An isoleucine on a beta strand, with small polar residues for neighbours, offered a greasy foothold on the DUF1735 domain-containing protein of Pedobacter. A nanobody was modelled against this site and mutated, and each design was compared with the best so far, the baseline. All structures and binding outcomes described here came from computational prediction, and none was measured.

Target sequence: MKKLATGLFILTIFATSCATLQSIVKSTFPYTSNLIIPASSNVGSTLSATSSASSFDQIFTGSGSNTDQITQVRISSAKIESVNPSNQNLGVFKSINIYLVNGSQQTLVANRKDVSATVGNSLVLDINNSKFLDDYLKSGTVRVKMEYVLQSGLSVDLSVKASLGFNSSPANTN

Starting nanobody: QVQLVESGGGLVQAGGSLRLSCAASGSLSSFDLMGWYRQAPGKQRELVAAIFSEGITFYADSVKGRFTLSRDNAKNTVYLQMNSLKPEDTAVYYCNVQDWNSYWGQGTQVTVSS

Modelled complex:
């Protein structure tokens, strides 16, 4: 009546180590963009800097078009770091908005308002994960736009690195 | 690992020209941002010019119209053409490349005499 249950139990214990190929395609993949903030930026003005174009497919797979295998892409983390000068206090910013841009469309993915004047050279941003990003990342190239307001002046041009993490699920292709 | 080798520095009279070059070797990934920084004695290191992977350039206000940055992907090399040099351009010039990490060259001295 229940002699088959014993064999099944042994197989399930041994098979749990191989779940990585089926559970999800790697859910978090850092996407790094370089941005330049000119020293000529006026304090109090709303200004922007935009990255070069990137392909999410290249970041995710390294070689091919595999974005059809993922769905429900959401921002999971966002950080800005000073690169040059590497010790630049990011408290020069009052506020930061990070958008993903796809041609004429943009969507807010992260922000920080009222940045502390003493935050240092690294700033974790608040994420806006209310929207799926699938269409932005699957439609070809995407840019990062940093919209910012300064609360104090820059003495030199500043380069920063924006690091964005994303979560995703495997696409259901049945 | 990435290695950067600068060349082309030297002494020049004001109004003269120099061409800096920076050859990158090592890790083979396309670098997102390549460029030049400079540091004069007692001053903060500052960005001079940068070129993004797709060819868009950025120039510091102090060098716009005088300096031209170009990139030769076949040689993995960036060039900074510096025209109409001023004594204020005197500095050590550093090549920089940025991708996942930031890499620096050893620097080449540029001296502009009046």
């Amino acid at each position: 009546m229940k002699k088959l249950a014993t064999g099944l139990f042994i197989l399930t214990i041994f098979a749990t180590s191989c779940a990585t190929l089926q559970s999800i395609v790697k859910s978090t993949f850092p996407y790094t963009s370089n941005l330049i903030i000119p020293a000529s930026s006026n304090v109090g003005s709303t200004l922007s800097a935009t990255s070069s174009a990137s392909s999410f497919d290249q970041i995710f797979t390294g070689s091919g078009s595999n974005t059809d295998q993922i769905t429900q892409v959401r921002i999971s983390s966002a950080k800005i770091e000073s690169v040059n000068p590497s010790n630049q206090n990011l408290g020069v910013f009052k506020s930061i908005n990070i958008y993903l841009v796809n041609g004429s469309q943009q969507t807010l993915v992260a922000n920080r308002k009222d940045v502390s004047a003493t935050v240092g050279n690294s700033l974790v941003l608040d994420i806006n994960n209310s929207k799926f990003l699938d269409d932005y990342l699957k439609s070809g190239t995407v840019r990062v736009k940093m919209e910012y307001v300064l609360q104090s002046g820059l003495s030199v041009d500043l380069s920063v690195k924006a690091s964005l993490g994303f979560n995703s699920s495997p696409a259901n292709t049945n | 690992q990435v290695q950067l080798v600068e060349s082309g520095g030297g002494l020049v009279q004001a109004g003269g020209s120099l061409r800096l070059s920076c050859a990158a070797s090592g890790s083979l990934s396309s670098f997102d941002l390549m460029g030049w920084y400079r540091q004069a004695p007692g001053k903060q290191r500052e960005l001079v010019a940068a070129i993004f992977s797709e060819g868009i350039t950025f120039y510091a206000d102090s060098v716009k119209g005088r300096f031209t940055l170009s990139r030769d992907n076949a040689k993995n090399t960036v060039y900074l053409q510096m025209n109409s040099l001023k004594p204020e351009d005197t500095a050590v010039y550093y090549c920089n490349v940025q991708d996942w990490n930031s890499y620096w060259g050893q620097g080449t001295q540029v001296t502009v005499s009046s």

Residues are numbered sequentially along each chain, without an antibody numbering scheme. The isoleucine was the target's Ile36.

The first design combined L33R in CDR1 with F58S in CDR2. The nanobody's Leu33 had rested on the target's Asn34 and Ile36, and its Phe58 on Ile36, Pro38 and Asp157. The pair was predicted to be severely damaging, and no reliable binding pose emerged. Both mutations put polar groups in place of nonpolar cover for Ile36, a plausible cost, although their effects could not be separated.

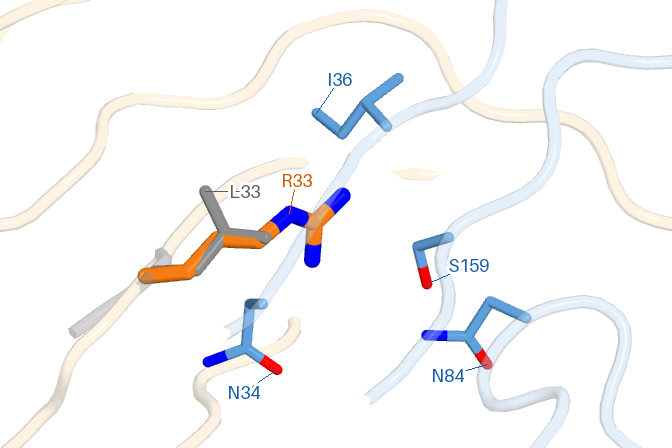
L33R laid onto the baseline pose near Asn34 and Ile36, with the old side chain gray, the new one orange and target residues blue. These views use one predicted model apiece and draw its polar contacts as dashes; a bond that most other predictions lack is treated as absent in the text.

F52L in CDR2 came with D99S in CDR3. The nanobody's Phe52 had lain against the target's Ile36 and Ser52, while Asp99 only grazed Thr32 and Asn34. This design was expected to reduce affinity sharply and could not be placed with confidence. Losing the flat ring seemed the likelier cause, but neither mutation was tested alone.

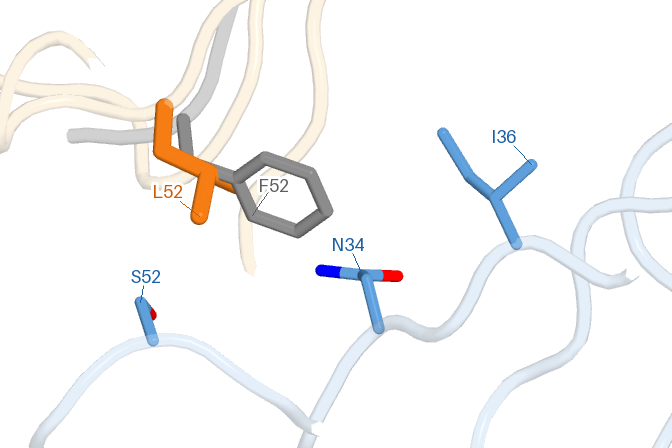
F52L superimposed on the baseline pose beside target Asn34, Ile36 and Ser52.

F58M replaced the ring covering the target's Ile36, Pro38 and Asp157 with a flexible, sulfur-containing chain. Predicted affinity fell steeply, and the complex had no dependable arrangement. Methionine is also hydrophobic, so greasiness alone apparently did not satisfy this position.

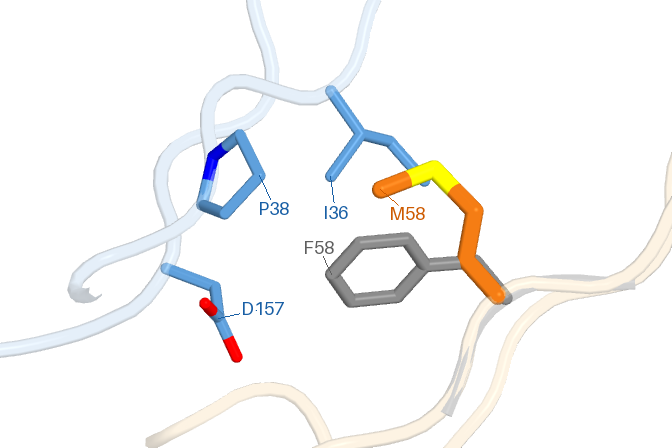
F58M overlaid on the baseline pose with target Ile36, Pro38 and Asp157.

Another design joined L33I to S53N in CDR2. Leu33 had contacted the target's Asn34 and Ile36, whereas the nanobody's Ser53 had scarcely reached the target's Ser52. Together the mutations were predicted to do heavy damage, leaving the pose uncertain. Isoleucine branches closer to the backbone than leucine, and asparagine is bulkier than serine, so either could have disturbed the fit.

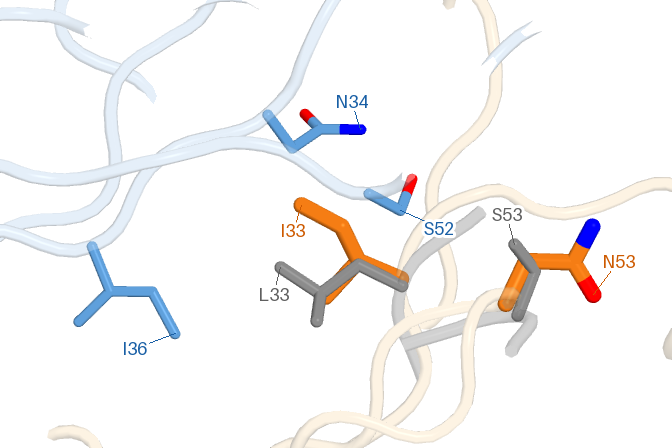
L33I and S53N laid onto the baseline pose near target Asn34, Ile36 and Ser52.

F58L put a branched aliphatic group where phenylalanine had met the target's Ile36, Pro38 and Asp157. A large reduction in affinity was expected, and no convincing complex formed. Alongside the methionine result, this suggested a need for a flat ring, a shape well suited to lying against proline.

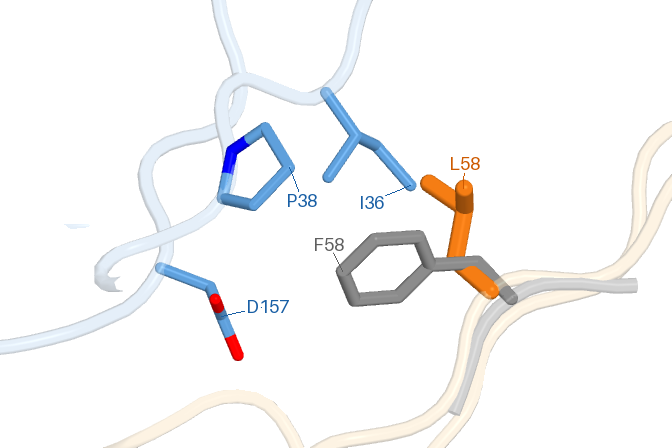
F58L superimposed on the baseline pose beside target Ile36, Pro38 and Asp157.

W100T shrank a CDR3 residue whose backbone had hydrogen-bonded to the target's Lys161. The mutation was predicted to be highly damaging and gave no trustworthy pose. Threonine has the same backbone atoms, so that bond did not readily explain the result. A large ring may have helped to shape the loop or cover nearby target surface.

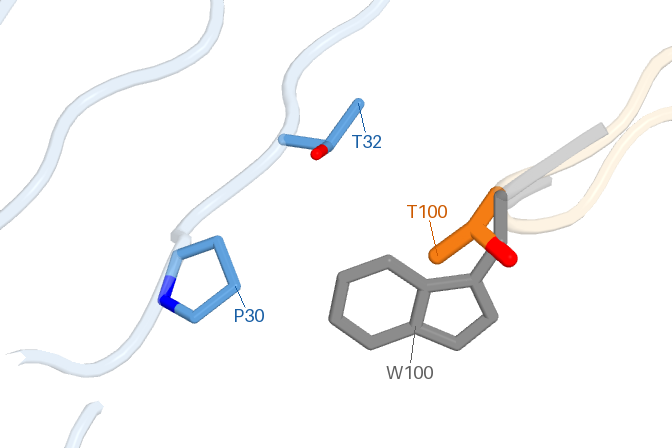
W100T overlaid on the baseline pose near target Pro30 and Thr32.

L33I was then paired with F58H, altering the leucine on the target's Asn34 and Ile36 and the phenylalanine on its Ile36, Pro38 and Asp157. This design was expected to enhance affinity, and it became the baseline, with both mutations carried forward. Ile33 kept the leucine's partners. His58 still lay on Ile36 and Pro38 but now also hydrogen-bonded to Asp157. Elsewhere, the nanobody's Asp32 gained packing and a backbone-directed hydrogen bond with the target's Asn34, and its Ser53 bonded to the target's Ser52. An imidazole ring plausibly suited a patch that was part hydrocarbon and part carboxylate, though this comparison could not divide the credit.

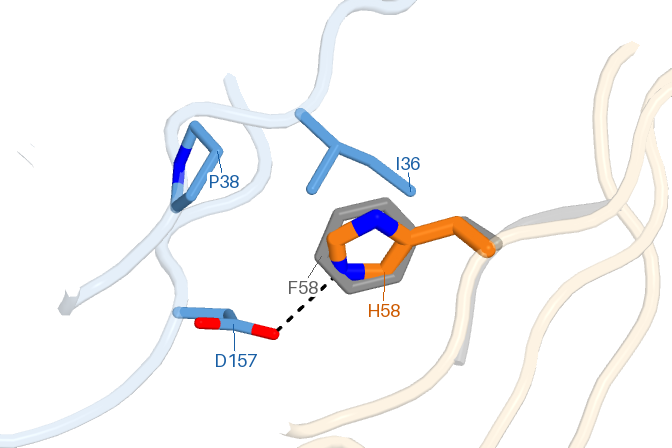
F58H with target Ile36, Pro38 and Asp157.

E54G removed a CDR2 side chain. The nanobody's Glu54 had touched the target's Ser52, hydrogen-bonded to the backbone of Ala53 and formed a salt bridge with Arg143. The change was expected to reduce affinity drastically, and the pose became unreliable. Glycine could supply neither reach nor charge, and it may also have loosened the loop.

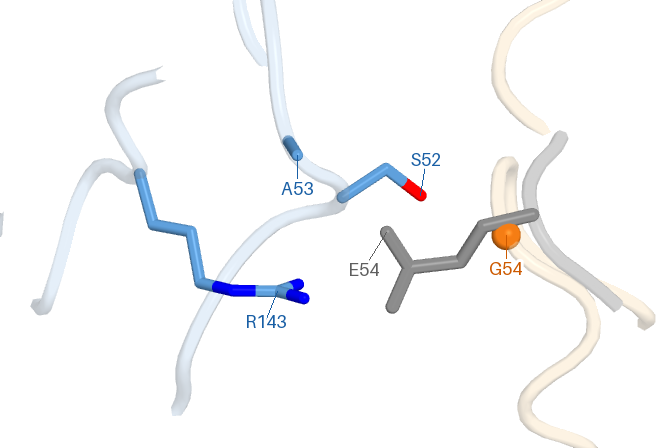
E54G laid onto the baseline pose near target Ser52, Ala53 and Arg143.

E54M exchanged the same glutamate, partner to the target's Ser52, Ala53 and Arg143, for an uncharged chain of similar length. This too was predicted to be very damaging, with no credible docking. Since length did not suffice, the carboxylate was probably what mattered.

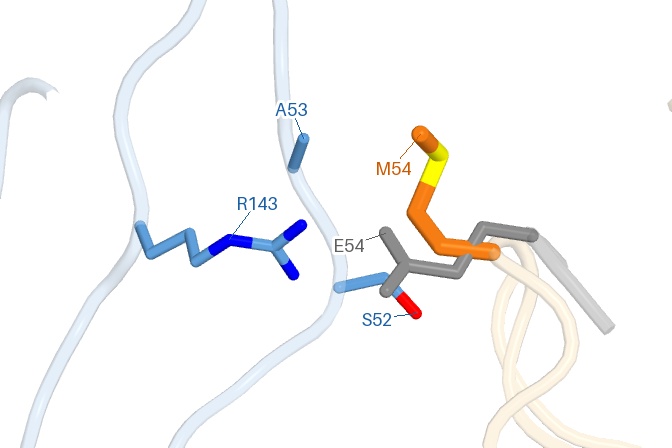
E54M superimposed on the baseline pose beside target Ser52, Ala53 and Arg143.

F52Y added a hydroxyl to the nanobody's Phe52, which in this baseline packed against the target's Ile36. Expected affinity dropped far below the baseline's, and no pose could be trusted. The hydroxyl may have been crowded, or buried without a partner. With the leucine design, this hinted at a close fit around phenylalanine.

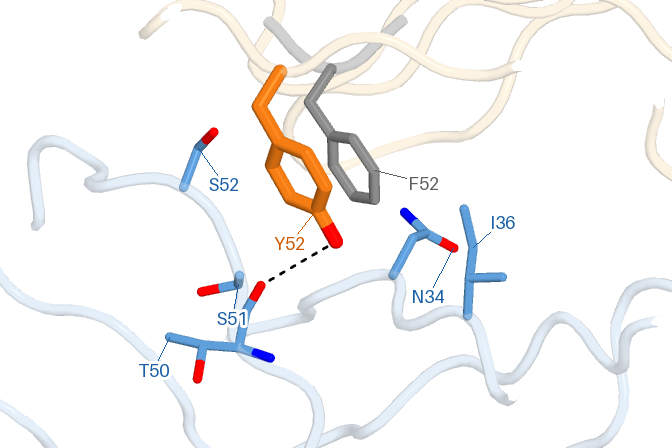
F52Y among target Asn34, Ile36, Thr50, Ser51 and Ser52.

D32E lengthened a CDR1 acid by one methylene. The nanobody's Asp32 had packed on the target's Asn34 and hydrogen-bonded to both its side chain and its backbone. The mutation was predicted to be strongly damaging. Yet Glu32 made the same interactions, so the contacts did not account for the loss. The longer, more flexible chain may have held them with poorer geometry.

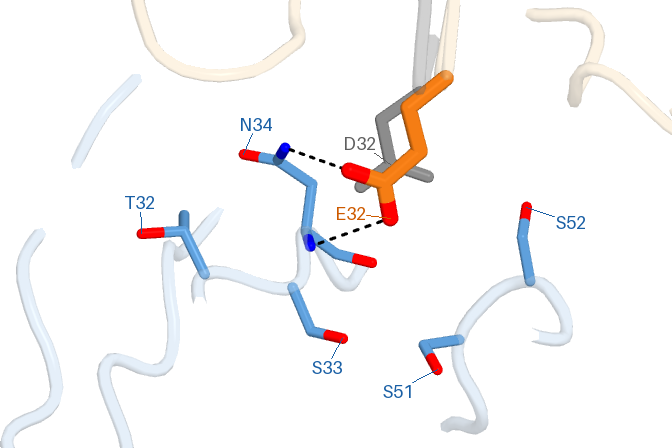
D32E beside target Thr32, Ser33, Asn34, Ser51 and Ser52.

H58F restored the original ring where histidine had packed on the target's Ile36 and Pro38 and bonded to Asp157. It was expected to reduce affinity greatly, and the nanobody found no secure position. This design differed from the start only by L33I, so isoleucine alone did not deliver the earlier gain. With Ile33 present, histidine was needed, probably for its bond to Asp157. Whether Ile33 added anything remained unknown.

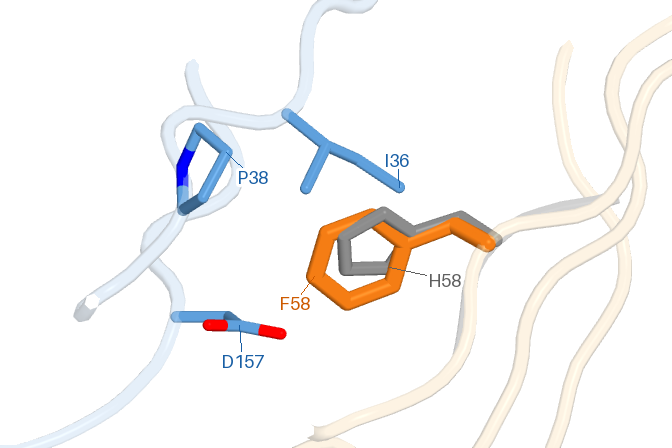
H58F overlaid on the baseline pose with target Ile36, Pro38 and Asp157.

W100F substituted a smaller aromatic ring in CDR3. In this baseline, the nanobody's Trp100 lay against the target's Phe29, Pro30 and Thr32 and kept its backbone bond to Lys161. The mutation was predicted to be advantageous and was carried into a new baseline. Phe100 retained the Thr32 contact and the Lys161 bond but no longer reached Phe29 or Pro30, so added contact did not explain the gain. Phenylalanine may have fitted more easily while preserving the aromatic face that threonine lacked.

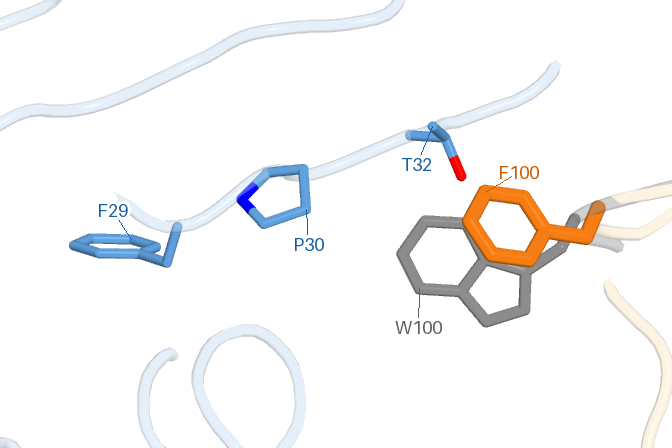
W100F near target Phe29, Pro30 and Thr32.

Q98Y placed a phenol in CDR3 where the nanobody's glutamine had hydrogen-bonded to the target's Ser159. A major loss of affinity was expected, and the binding mode was left undefined. Tyrosine can also form hydrogen bonds, but its rigid bulk probably could not take the place of the slender amide.

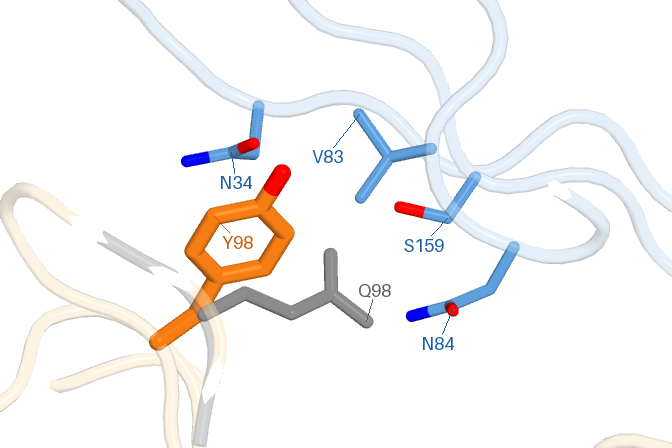
Q98Y laid onto the baseline pose near target Asn34, Val83, Asn84 and Ser159.

H58F was also tried with Phe100 in place, again exchanging the histidine that covered the target's Ile36 and Pro38 and bonded to Asp157. It was once more predicted to be severely damaging, without a well-defined pose. The CDR3 change evidently did not compensate for the missing imidazole.

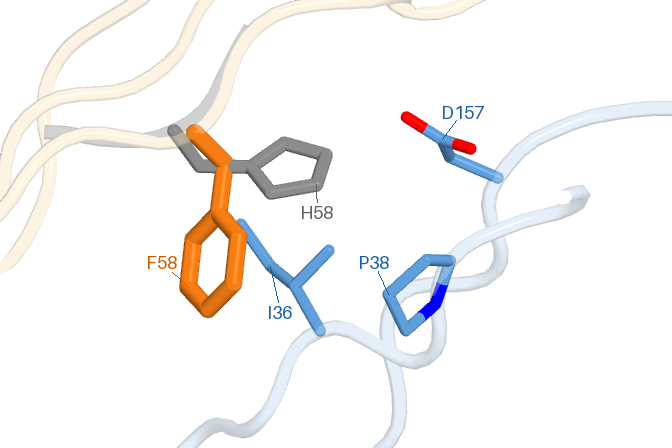
H58F superimposed on the baseline pose beside target Ile36, Pro38 and Asp157.

The best design overall carried L33I, F58H and W100F. It was expected to enhance affinity greatly over the starting nanobody, although its modelled interface was only moderately confident.

Final nanobody: QVQLVESGGGLVQAGGSLRLSCAASGSLSSFDIMGWYRQAPGKQRELVAAIFSEGITHYADSVKGRFTLSRDNAKNTVYLQMNSLKPEDTAVYYCNVQDFNSYWGQGTQVTVSS

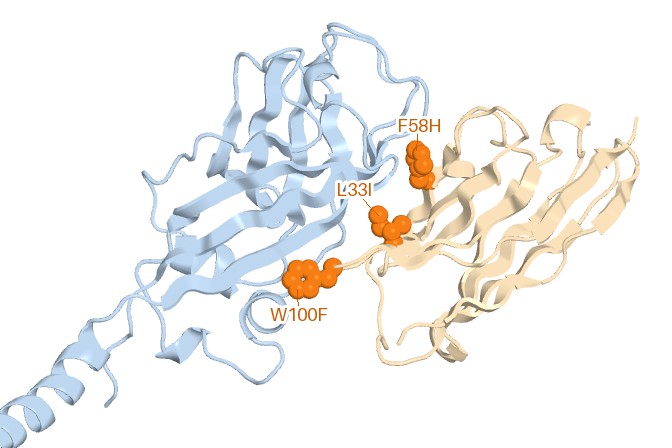
The whole final complex, with the target pale blue, the nanobody pale orange and the side chains that differ from the start as orange spheres.

The predictions favored a binder that surrounded the target's Ile36 with an aliphatic residue at position 33, phenylalanine at 52 and histidine at 58, whose ring could both cover Pro38 and bond to Asp157. Around this core they favored a short acid at 32 for the target's Asn34, glutamate at 54 for Arg143, glutamine at 98 for Ser159 and phenylalanine at 100 against Thr32. The nanobody's Tyr37, Asn96 and Trp104 met the target's Asn84, and its Gln44, Glu46 and Leu47 met the loop from Ser155 to Asp157, but these positions were never varied. The changes to avoid were a non-aromatic residue at 58 or 100, phenylalanine at 58 alongside Ile33, loss of the charge at 54 and added bulk at 32, 52 or 98.